The site on large ribosomal subunit protein eL31 posed a mixed chemical problem. Lysines and arginines crowded its helices and loops, interspersed with nonpolar side chains and exposed backbone, so a binder had to accommodate positive charge while covering hydrophobic surface. Every structure and binding outcome here was predicted, not measured.

Target: MAPAKKGGEKKGCSAINKVVTREYTINIHKRIHGVGFKKRAPRALKEIRKFAMKEMGTPDVRIDTRFNKAVWAKGIRNVPYRIRVRLSRKRNEDEDSPNKLYTLVTYVPVTTFKNLQTVNVDEN

Starting antibody Fv: VH: QVQLRESGPGLVKPSQTLSLTCTVSGDSVTKLFVWWNWIRQRPGRGLEWIGYIIFETEIIYNPSLRSRIAISLETAKNQLSLRLSSVSAADTAIYYCAREVDLEISDEDSENSNFWGQGTLVTVSS VL: DIQMTQSPSSLSASVGDRVTITCRASHNVYNDLNWYQQKPGKAPKLLIYAANNLHSGVPSRFSGSGSRTDFTLTISSLQPEDFAAYYCQQDYDYPDTFGQGTRLEIK

Predicted complex (target, then binder):
Amino acid sequence: MAPAKKGGEKKGCSAINKVVTREYTINIHKRIHGVGFKKRAPRALKEIRKFAMKEMGTPDVRIDTRFNKAVWAKGIRNVPYRIRVRLSRKRNEDEDSPNKLYTLVTYVPVTTFKNLQTVNVDEN
Amino acid sequence: QVQLRESGPGLVKPSQTLSLTCTVSGDSVTKLFVWWNWIRQRPGRGLEWIGYIIFETEIIYNPSLRSRIAISLETAKNQLSLRLSSVSAADTAIYYCAREVDLEISDEDSENSNFWGQGTLVTVSS
Amino acid sequence: DIQMTQSPSSLSASVGDRVTITCRASHNVYNDLNWYQQKPGKAPKLLIYAANNLHSGVPSRFSGSGSRTDFTLTISSLQPEDFAAYYCQQDYDYPDTFGQGTRLEIK
């Protein structure tokens, strides 16, 4: 188990091939500023997908059904201001896939965002 | 190819309920993040949005009509429905159903995105 | 409700002319402004979405510009088939609202 790191790895050539899991808090509100009210949930999901691609270095991002429902649980217009996510980079079992790794986005239910930081999660 | 077709009675008596159906072919009314809209065009009054429904997500109505509207989906028949109660001559209009997706982020074939049915005239008269 | 005001209400022009129609929103709608064309007896057809994006199959002589509250539809070289009514529509906040329309007539 590793403590939370800010700034992450500076060079990640070998780290891109690793299975890794991290938890993040995403500020949805800033990422969808100016988005029309009826479009906020699908735009939020797109922004979260972009975040996962950037942070985990995989173009293949899969959103867990529970996470999808958490984003639009209060209607498509009323997305949460912040959301706690778990990003898990995993091996793609399809040997014919052009991508050897993918990232799974899962929902982390929390009662407060106070003092939450990006952390590595040890998943055996 | 997606197609929308409105159907219903062309004539409705005052105080009755107007009921319209929009039959969707080439797409599913259960598709995620598709807005199924009703819009009407009253003579000399331009276009007025009535409301939308998104499958198992939300229904939003124009506040000016909210107390009289019910929009629903009949998934077994792949249909969008509109009911407008207590109609008067002011409700005489061409009624359209329309499919909408967010074109800035959709990966759909654009020729099958965002379009309207041909419309159906409903006249409210004694 | 966000009111949409179009100008002019009607316009006469010749084939080949450059035509400009404007639309003003009472509140900031960012880029959530669409333009529709409606020919007599037909349903409206989407021309421009998100202020400046051409919908599939729309000729390149149509263009949209503007943001926030002030928007413009331009036809760079008017063609006979462009005789129609034109509507702007905001879809930033419900209820969706349309401008009153601009009737374009060919001289």
């Amino acid at each position: 188990m590793a403590p939370a790191k800010k700034g992450g790895e500076k060079k990640g050539c070998s780290a891109i091939n690793k299975v890794v899991t991290r938890e993040y808090t995403i500020n949805i509100h800033k990422r969808i500023h100016g988005v029309g009210f009826k479009k906020r949930a699908p735009r939020a999901l797109k922004e979260i997908r972009k975040f996962a691609m950037k942070e985990m270095g995989t173009p293949d991002v899969r959103i867990d059904t529970r996470f999808n429902k958490a984003v639009w649980a209060k209607g498509i217009r009323n997305v949460p201001y912040r959301i706690r996510v778990r990003l898990s980079r995993k091996r793609n079992e399809d040997e014919d896939s052009p991508n050897k790794l993918y990232t799974l986005v899962t929902y982390v239910p929390v009662t407060t965002f106070k003092n939450l930081q990006t952390v590595n999660v040890d998943e055996n | 190819q997606v197609q929308l077709r409105e159907s219903g009675p062309g004539l409705v008596k005052p105080s009755q309920t107007l009921s319209l159906t929009c039959t969707v072919s080439g797409d599913s009314v259960t598709k995620l993040f598709v807005w199924w809209n009703w819009i009407r065009q009253r003579p000399g009054r331009g276009l007025e949005w009535i409301g939308y429904i998104i499958f198992e997500t939300e229904i939003i109505y124009n506040p000016s009509l909210r107390s009289r509207i019910a929009i629903s989906l009949e998934t077994a028949k792949n249909q969008l429905s509109l009911r407008l109660s207590s109609v008067s001559a002011a409700d005489t209009a061409i009624y359209y159903c329309a499919r909408e997706v967010d074109l800035e982020i959709s990966d759909e074939d654009s020729e099958n995105s965002n379009f309207w049915g041909q419309g159906t005239l409903v006249t409210v008269s004694s | 409700d966000i009111q949409m005001t179009q100008s002019p209400s009607s316009l006469s022009a010749s084939v080949g002319d450059r035509v400009t129609i404007t639309c003003r929103a009472s509140h900031n709608v960012y880029n959530d402004l669409n333009w529709y064309q409606q020919k007599p007896g037909k349903a409206p057809k989407l021309l421009i979405y998100a202020a400046n994006n051409l919908h599939s199959g729309v000729p390149s002589r149509f263009s949209g510009s503007g943001s926030r509250t002030d928007f413009t539809l331009t036809i760079s070289s008017l063609q006979p088939e462009d005789f129609a009514a034109y509507y702007c529509q905001q879809d930033y906040d419900y209820p969706d609202t349309f401008g009153q329309g601009t009737r374009l007539e060919i001289k």

Numbering is sequential along each chain. Binder residues carry VH or VL, and all others belong to the target. Each mutant was built on the baseline, the best design up to that point.

## Mutant 1

VH I105L/VL D96S changed an isoleucine lying against P42, R43 and K46 and an aspartate salt-bridged to K38. Relative to the baseline, predicted binding deteriorated. No reliable pose emerged. Losing a charge partner for K38 seemed the larger chemical change, but neither substitution was isolated.

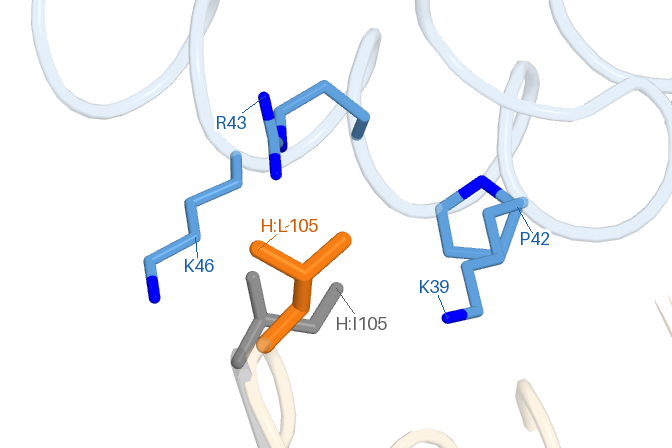
VH I105L near K39, P42, R43 and K46, with the old side chain gray, the new one orange and target residues blue. Throughout, dashed lines are the polar contacts of just the one model drawn; the text follows the consensus of the predictions, so the two can differ.

## Mutant 2

In VL Y92H/Y94F, the first tyrosine had covered V35, G36 and F37, and the second R77. Interaction with the target was predicted to be about the same. VL H92 kept the backbone hydrogen bond to F37 and VL F94 still met R77, suggesting neither hydroxyl was essential.

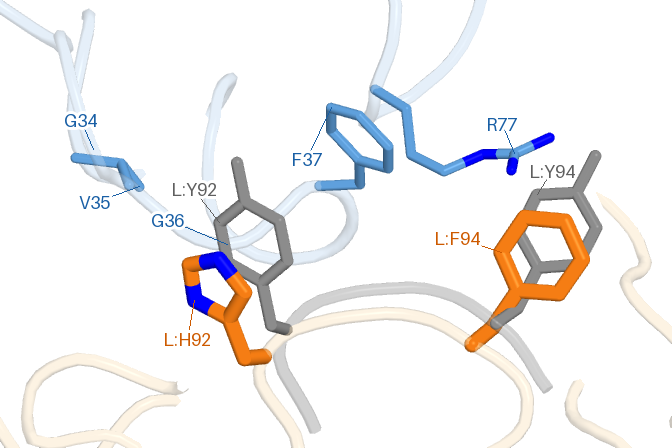
VL Y92H/Y94F beside V35, G36, F37 and R77.

## Mutant 3

VH Y52R/VL Y30W replaced tyrosines touching K38 and G34, respectively. Here, predicted binding got worse. The pose was uncertain, though an arginine beside K38 would plausibly be repelled.

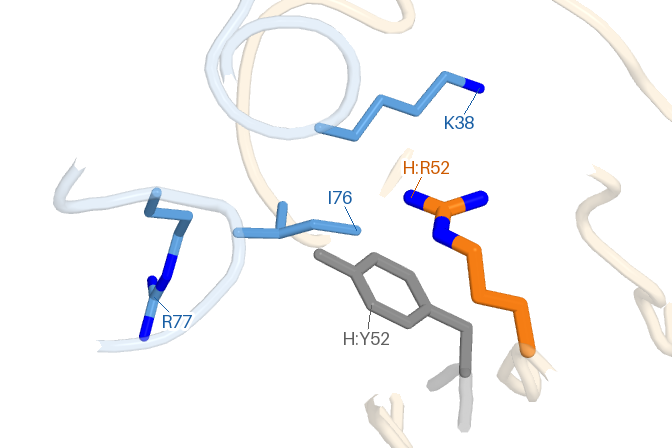
VH Y52R with K38, I76 and R77.

## Mutant 4

VH E104N/VL D93Y removed one acid paired with R43 and another resting on F37. It made modelled binding weaker. With no dependable pose, reduced charge complementarity was only a possible explanation.

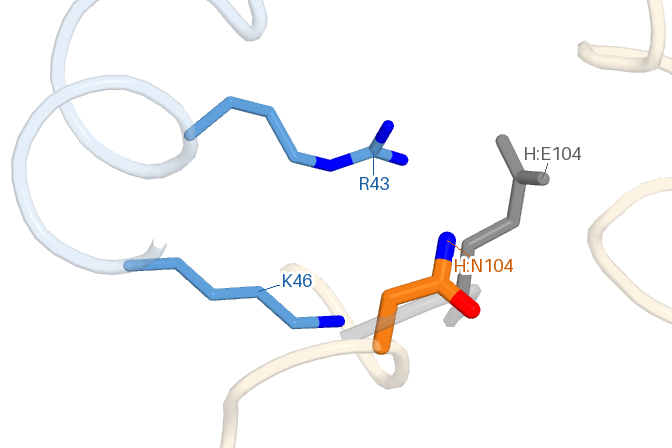
VH E104N near R43 and K46.

## Mutant 5

VL D32M/D96A replaced an aspartate engaging K39 and the G36 backbone, along with the aspartate paired with K38. Once both were introduced, the predicted interaction weakened sharply. The complex could not be placed reliably. Neither new side chain could pair with a lysine, a likely cost.

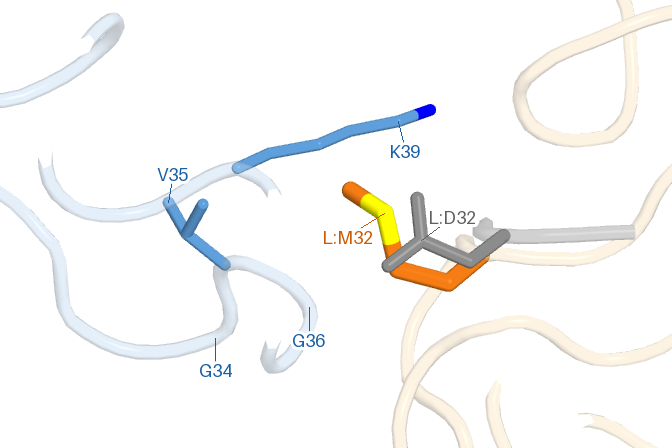
VL D32M beside G34, V35, G36 and K39.

## Mutant 6

VL D32H/D91Y changed both aspartates salt-bridged to K39, which also touched G36 and K38, respectively. It made for a roughly unchanged binder in the prediction. VL H32 retained the hydrogen bond to G36 and VL Y91 lay along K39. VH E100 gained a salt bridge to K39, perhaps compensating.

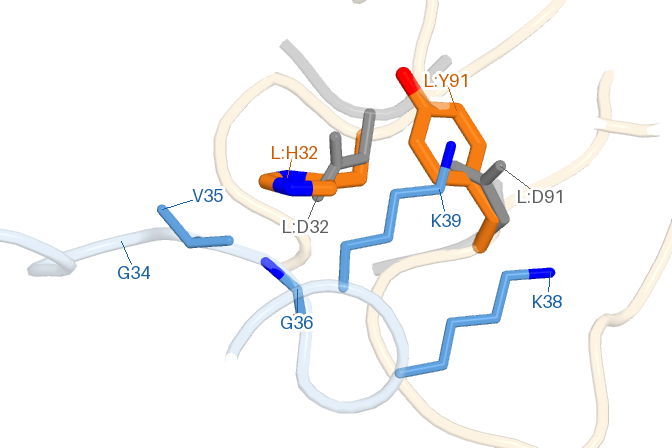
VL D32H/D91Y with V35, G36, K38 and K39.

## Mutant 7

VH L32E/VL Y30R replaced a leucine on W72 and the tyrosine on G34. Predicted binding improved, and this became the baseline. VH E32 had no stable contact and VL R30 still touched G34, so local contacts explained little. Elsewhere, VL Y92 gained a backbone hydrogen bond to K38 while VH contacts with A41 and I76 were lost, suggesting a shifted fit.

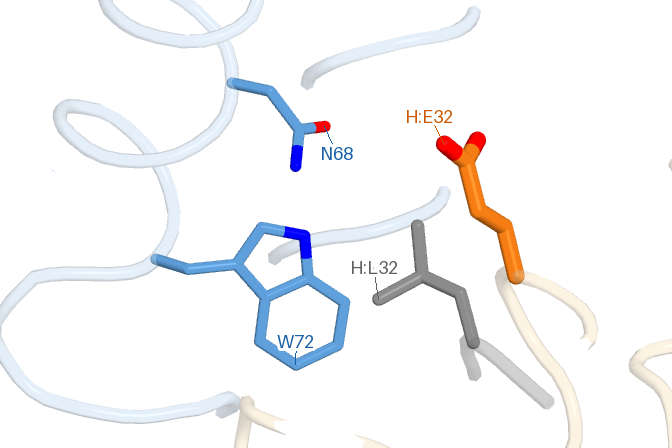
VH L32E near N68 and W72.

## Mutant 8

VH T57L/VL Y94L altered residues that lay against W72 and R77 in the new baseline. Under this mutant, the modelled interaction was essentially unaffected. VH L57 stayed on W72 and VL L94 moved to K38. Small gains around K38 and K39 may have offset the loss of VL Y92's hydrogen bond to K38.

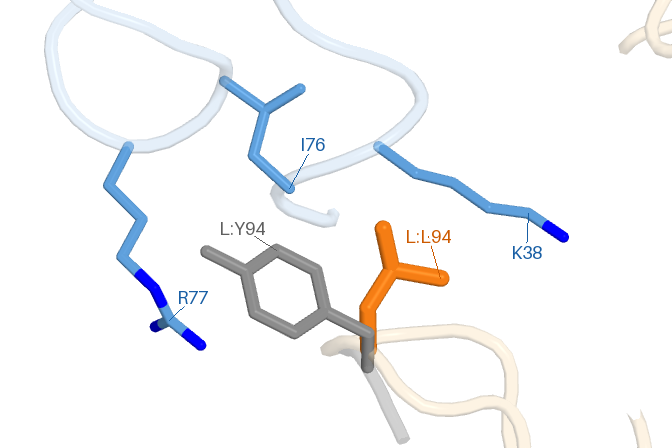
VL Y94L with K38, I76 and R77.

## Mutant 9

VL R30N/Y92L changed the arginine on G34 and the tyrosine covering G36 and F37. For this pair, predicted binding got worse. VL N30 only grazed G34, and VL L92 kept its backbone hydrogen bonds but left G36. Thinner coverage of the glycine-rich loop was a likely cause.

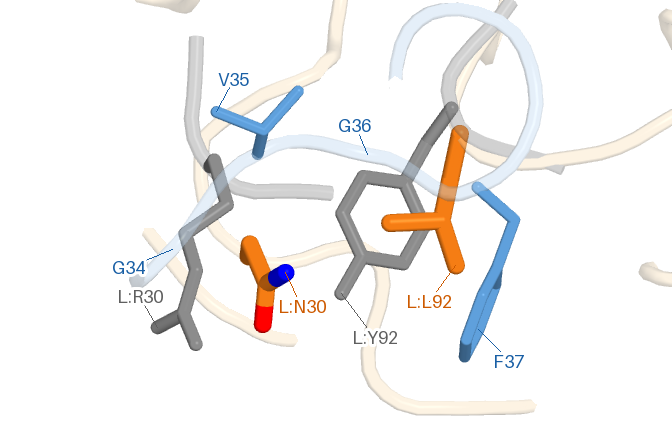
VL R30N/Y92L along G34, V35, G36 and F37.

## Mutant 10

VH I105E/VL D91Q replaced the isoleucine against R43 and K46 and an aspartate paired with K39. It made predicted binding much weaker. VH E105 formed a salt bridge with R43 but left K46, VL Q91 merely brushed K38, and VL Y92 loosened its hold. The new ion pair apparently could not repay these losses.

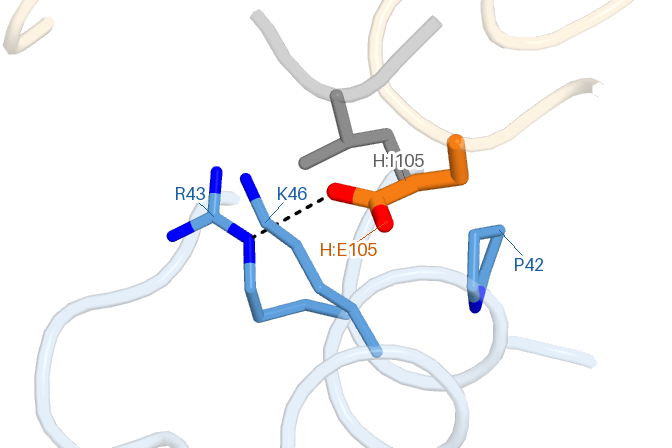
VH I105E with P42, R43 and K46.

## Mutant 11

In VH W35D/D102E, the tryptophan had spanned K38, P42 and I76, and the aspartate had paired with R43. With these introduced, the computed interaction weakened greatly. VH D35 hardly reached K38, and VH E102 lay against K39 without its salt bridge. Added negative charge seemed a poor substitute for aromatic surface and a well-placed acid.

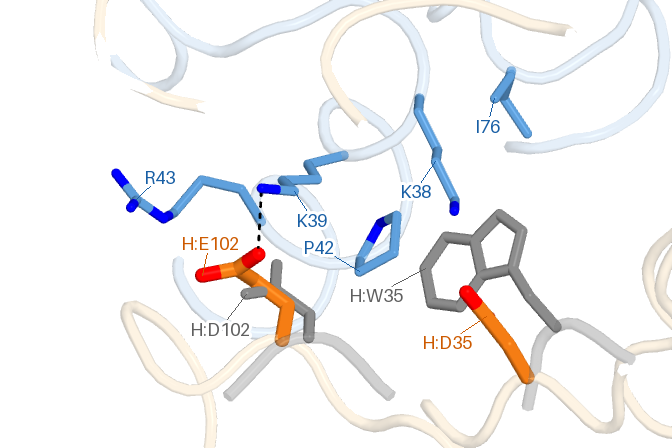
VH W35D/D102E among K38, K39, P42, R43 and I76.

## Mutant 12

VL R30L/Y94H changed the residues on G34 and R77. Against the target, it made for a comparable predicted binder. VL L30 still met G34, so positive charge there appeared unnecessary. VL H94 skimmed I76 and R77, and VH E104 lost its salt bridge to R43 without evident net cost.

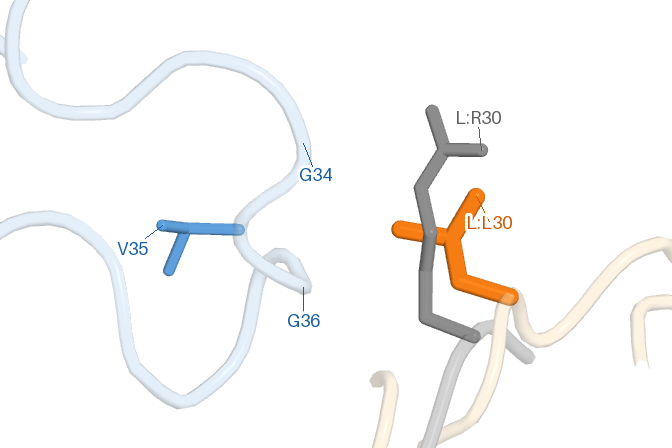
VL R30L beside G34, V35 and G36.

## Mutant 13

VL Y92I/D96T replaced the tyrosine hydrogen-bonded through its backbone to F37 and K38, and the aspartate paired with K38. Relative to the baseline, predicted binding deteriorated severely. No trustworthy pose resulted. Losing the ring, the charge or both could have been responsible.

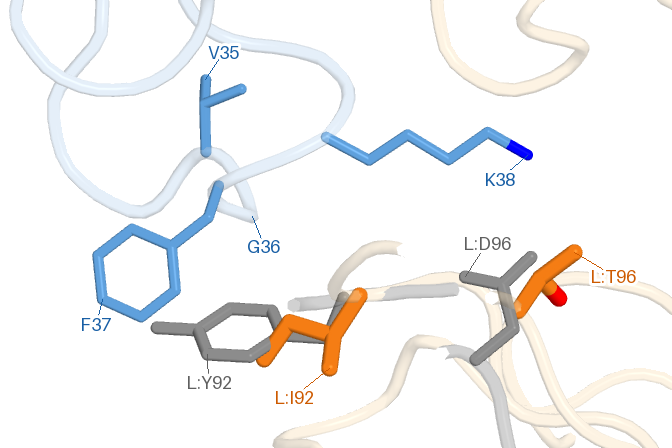
VL Y92I/D96T with V35, G36, F37 and K38.

## Mutant 14

VH W35Y/E58K changed the tryptophan over K38, P42 and I76 and a glutamate hydrogen-bonded to the I76 backbone. The interaction was predicted to remain much the same. VH Y35 still covered K38 and P42, suggesting a smaller ring sufficed. VH K58 lay against W72, so the acid seemed dispensable.

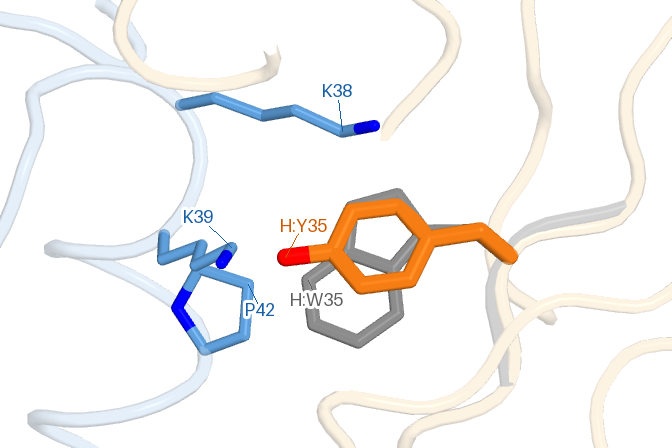
VH W35Y with K38, K39 and P42, the old binder overlaid on the new pose.

## Mutant 15

VH E100L/VL D93S removed a glutamate paired with K38 and an aspartate that touched F37 and paired with R77. In this case, predicted binding got far worse. The pose was unresolved, but forfeiting both ion pairs was a plausible cause.

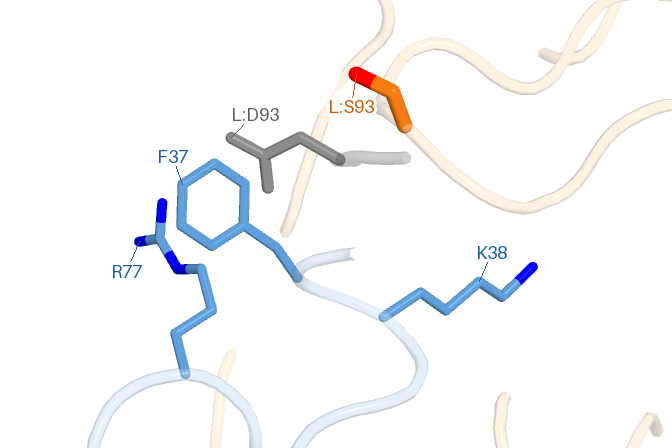
VL D93S near F37, K38 and R77.

## Mutant 16

VH F33V/I105R replaced a phenylalanine on P42 and L45 and the isoleucine on R43 and K46. It made modelled binding weaker. VH V33 touched P42 and W72 but left L45, while VH R105 found no lasting partner. Lost nonpolar coverage and repulsion between like charges may both have contributed.

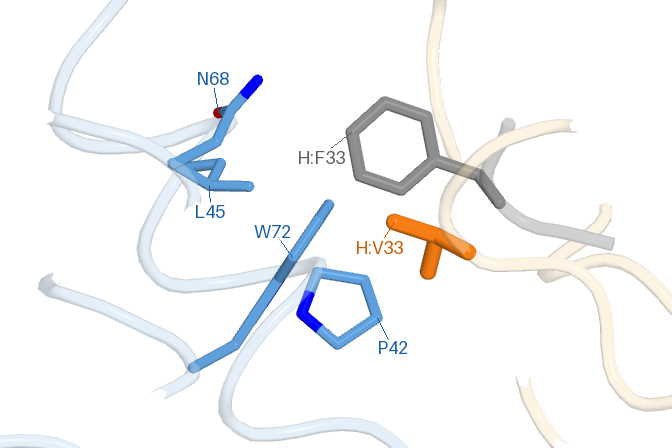
VH F33V with P42, L45, N68 and W72.

## Mutant 17

VH E58F/VL D32N changed the glutamate at I76 and an aspartate salt-bridged to K39. Once they were introduced, the predicted interaction strengthened greatly, and both were kept. VH F58 settled against N68, K69 and W72, VH F55 gained L45 and N68, and VL N32 hydrogen-bonded to K39. Broader aromatic coverage of the helix was an attractive explanation, though neither substitution was tested alone.

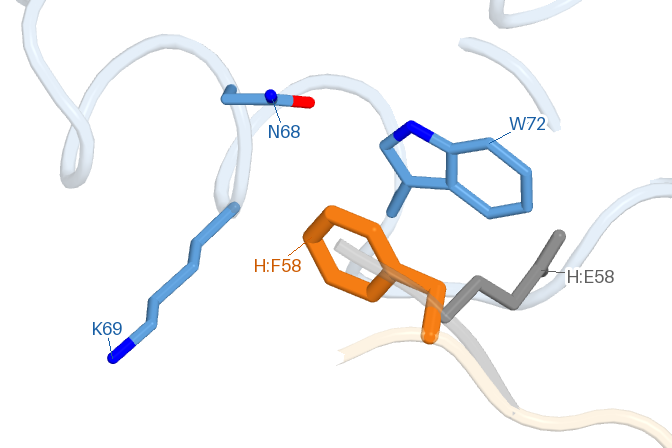
VH E58F against N68, K69 and W72, the old binder overlaid on the new pose.

## The resulting design

Mutant 17 was the best overall, carrying VH L32E/E58F and VL Y30R/D32N. It was predicted to bind far better than the start, with a confidently modelled interface in which VH E32 now paired with R49.

Final sequence: VH: QVQLRESGPGLVKPSQTLSLTCTVSGDSVTKEFVWWNWIRQRPGRGLEWIGYIIFETFIIYNPSLRSRIAISLETAKNQLSLRLSSVSAADTAIYYCAREVDLEISDEDSENSNFWGQGTLVTVSS VL: DIQMTQSPSSLSASVGDRVTITCRASHNVRNNLNWYQQKPGKAPKLLIYAANNLHSGVPSRFSGSGSRTDFTLTISSLQPEDFAAYYCQQDYDYPDTFGQGTRLEIK

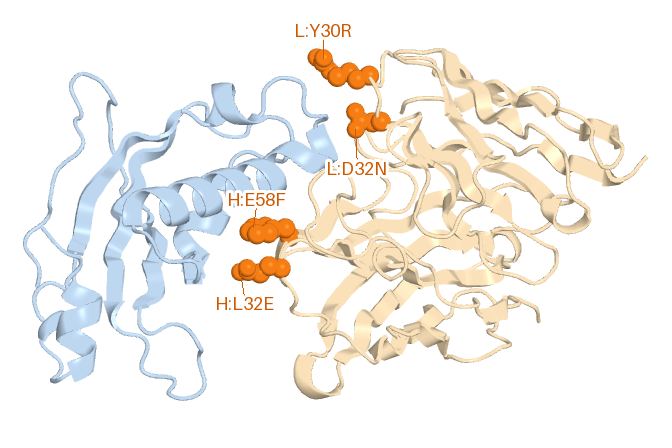
The final complex, with the target pale blue, the binder pale orange and side chains differing from the start as orange spheres.

## What the predictions favored

Because substitutions came in pairs, preferences at single positions remained inferences. The predictions favored well-placed acids: VH E100 and VL D96 at K38, VH D102 and VH E104 at R43, and VL D93 at R77. Every mutant replacing one of these fared worse. K39 was more accommodating, and ended with VL D91 and neutral VL N32 as partners.

Around those charges, the models favored aromatic rings: VH F33 and VH F55 over P42 and L45, VH F58 against W72, tryptophan or tyrosine at VH 35, and VH Y52 beside K38. VL 92 suited tyrosine or histidine, with its backbone bonded to the target's. VH 105 did best as isoleucine, whereas VL 94 tolerated several side chains.

The predictions argued against stripping acids from around K38, placing arginine directly beside the target's basic residues, and trading the nonpolar contacts at VH 35 or VH 105 for extra negative charge.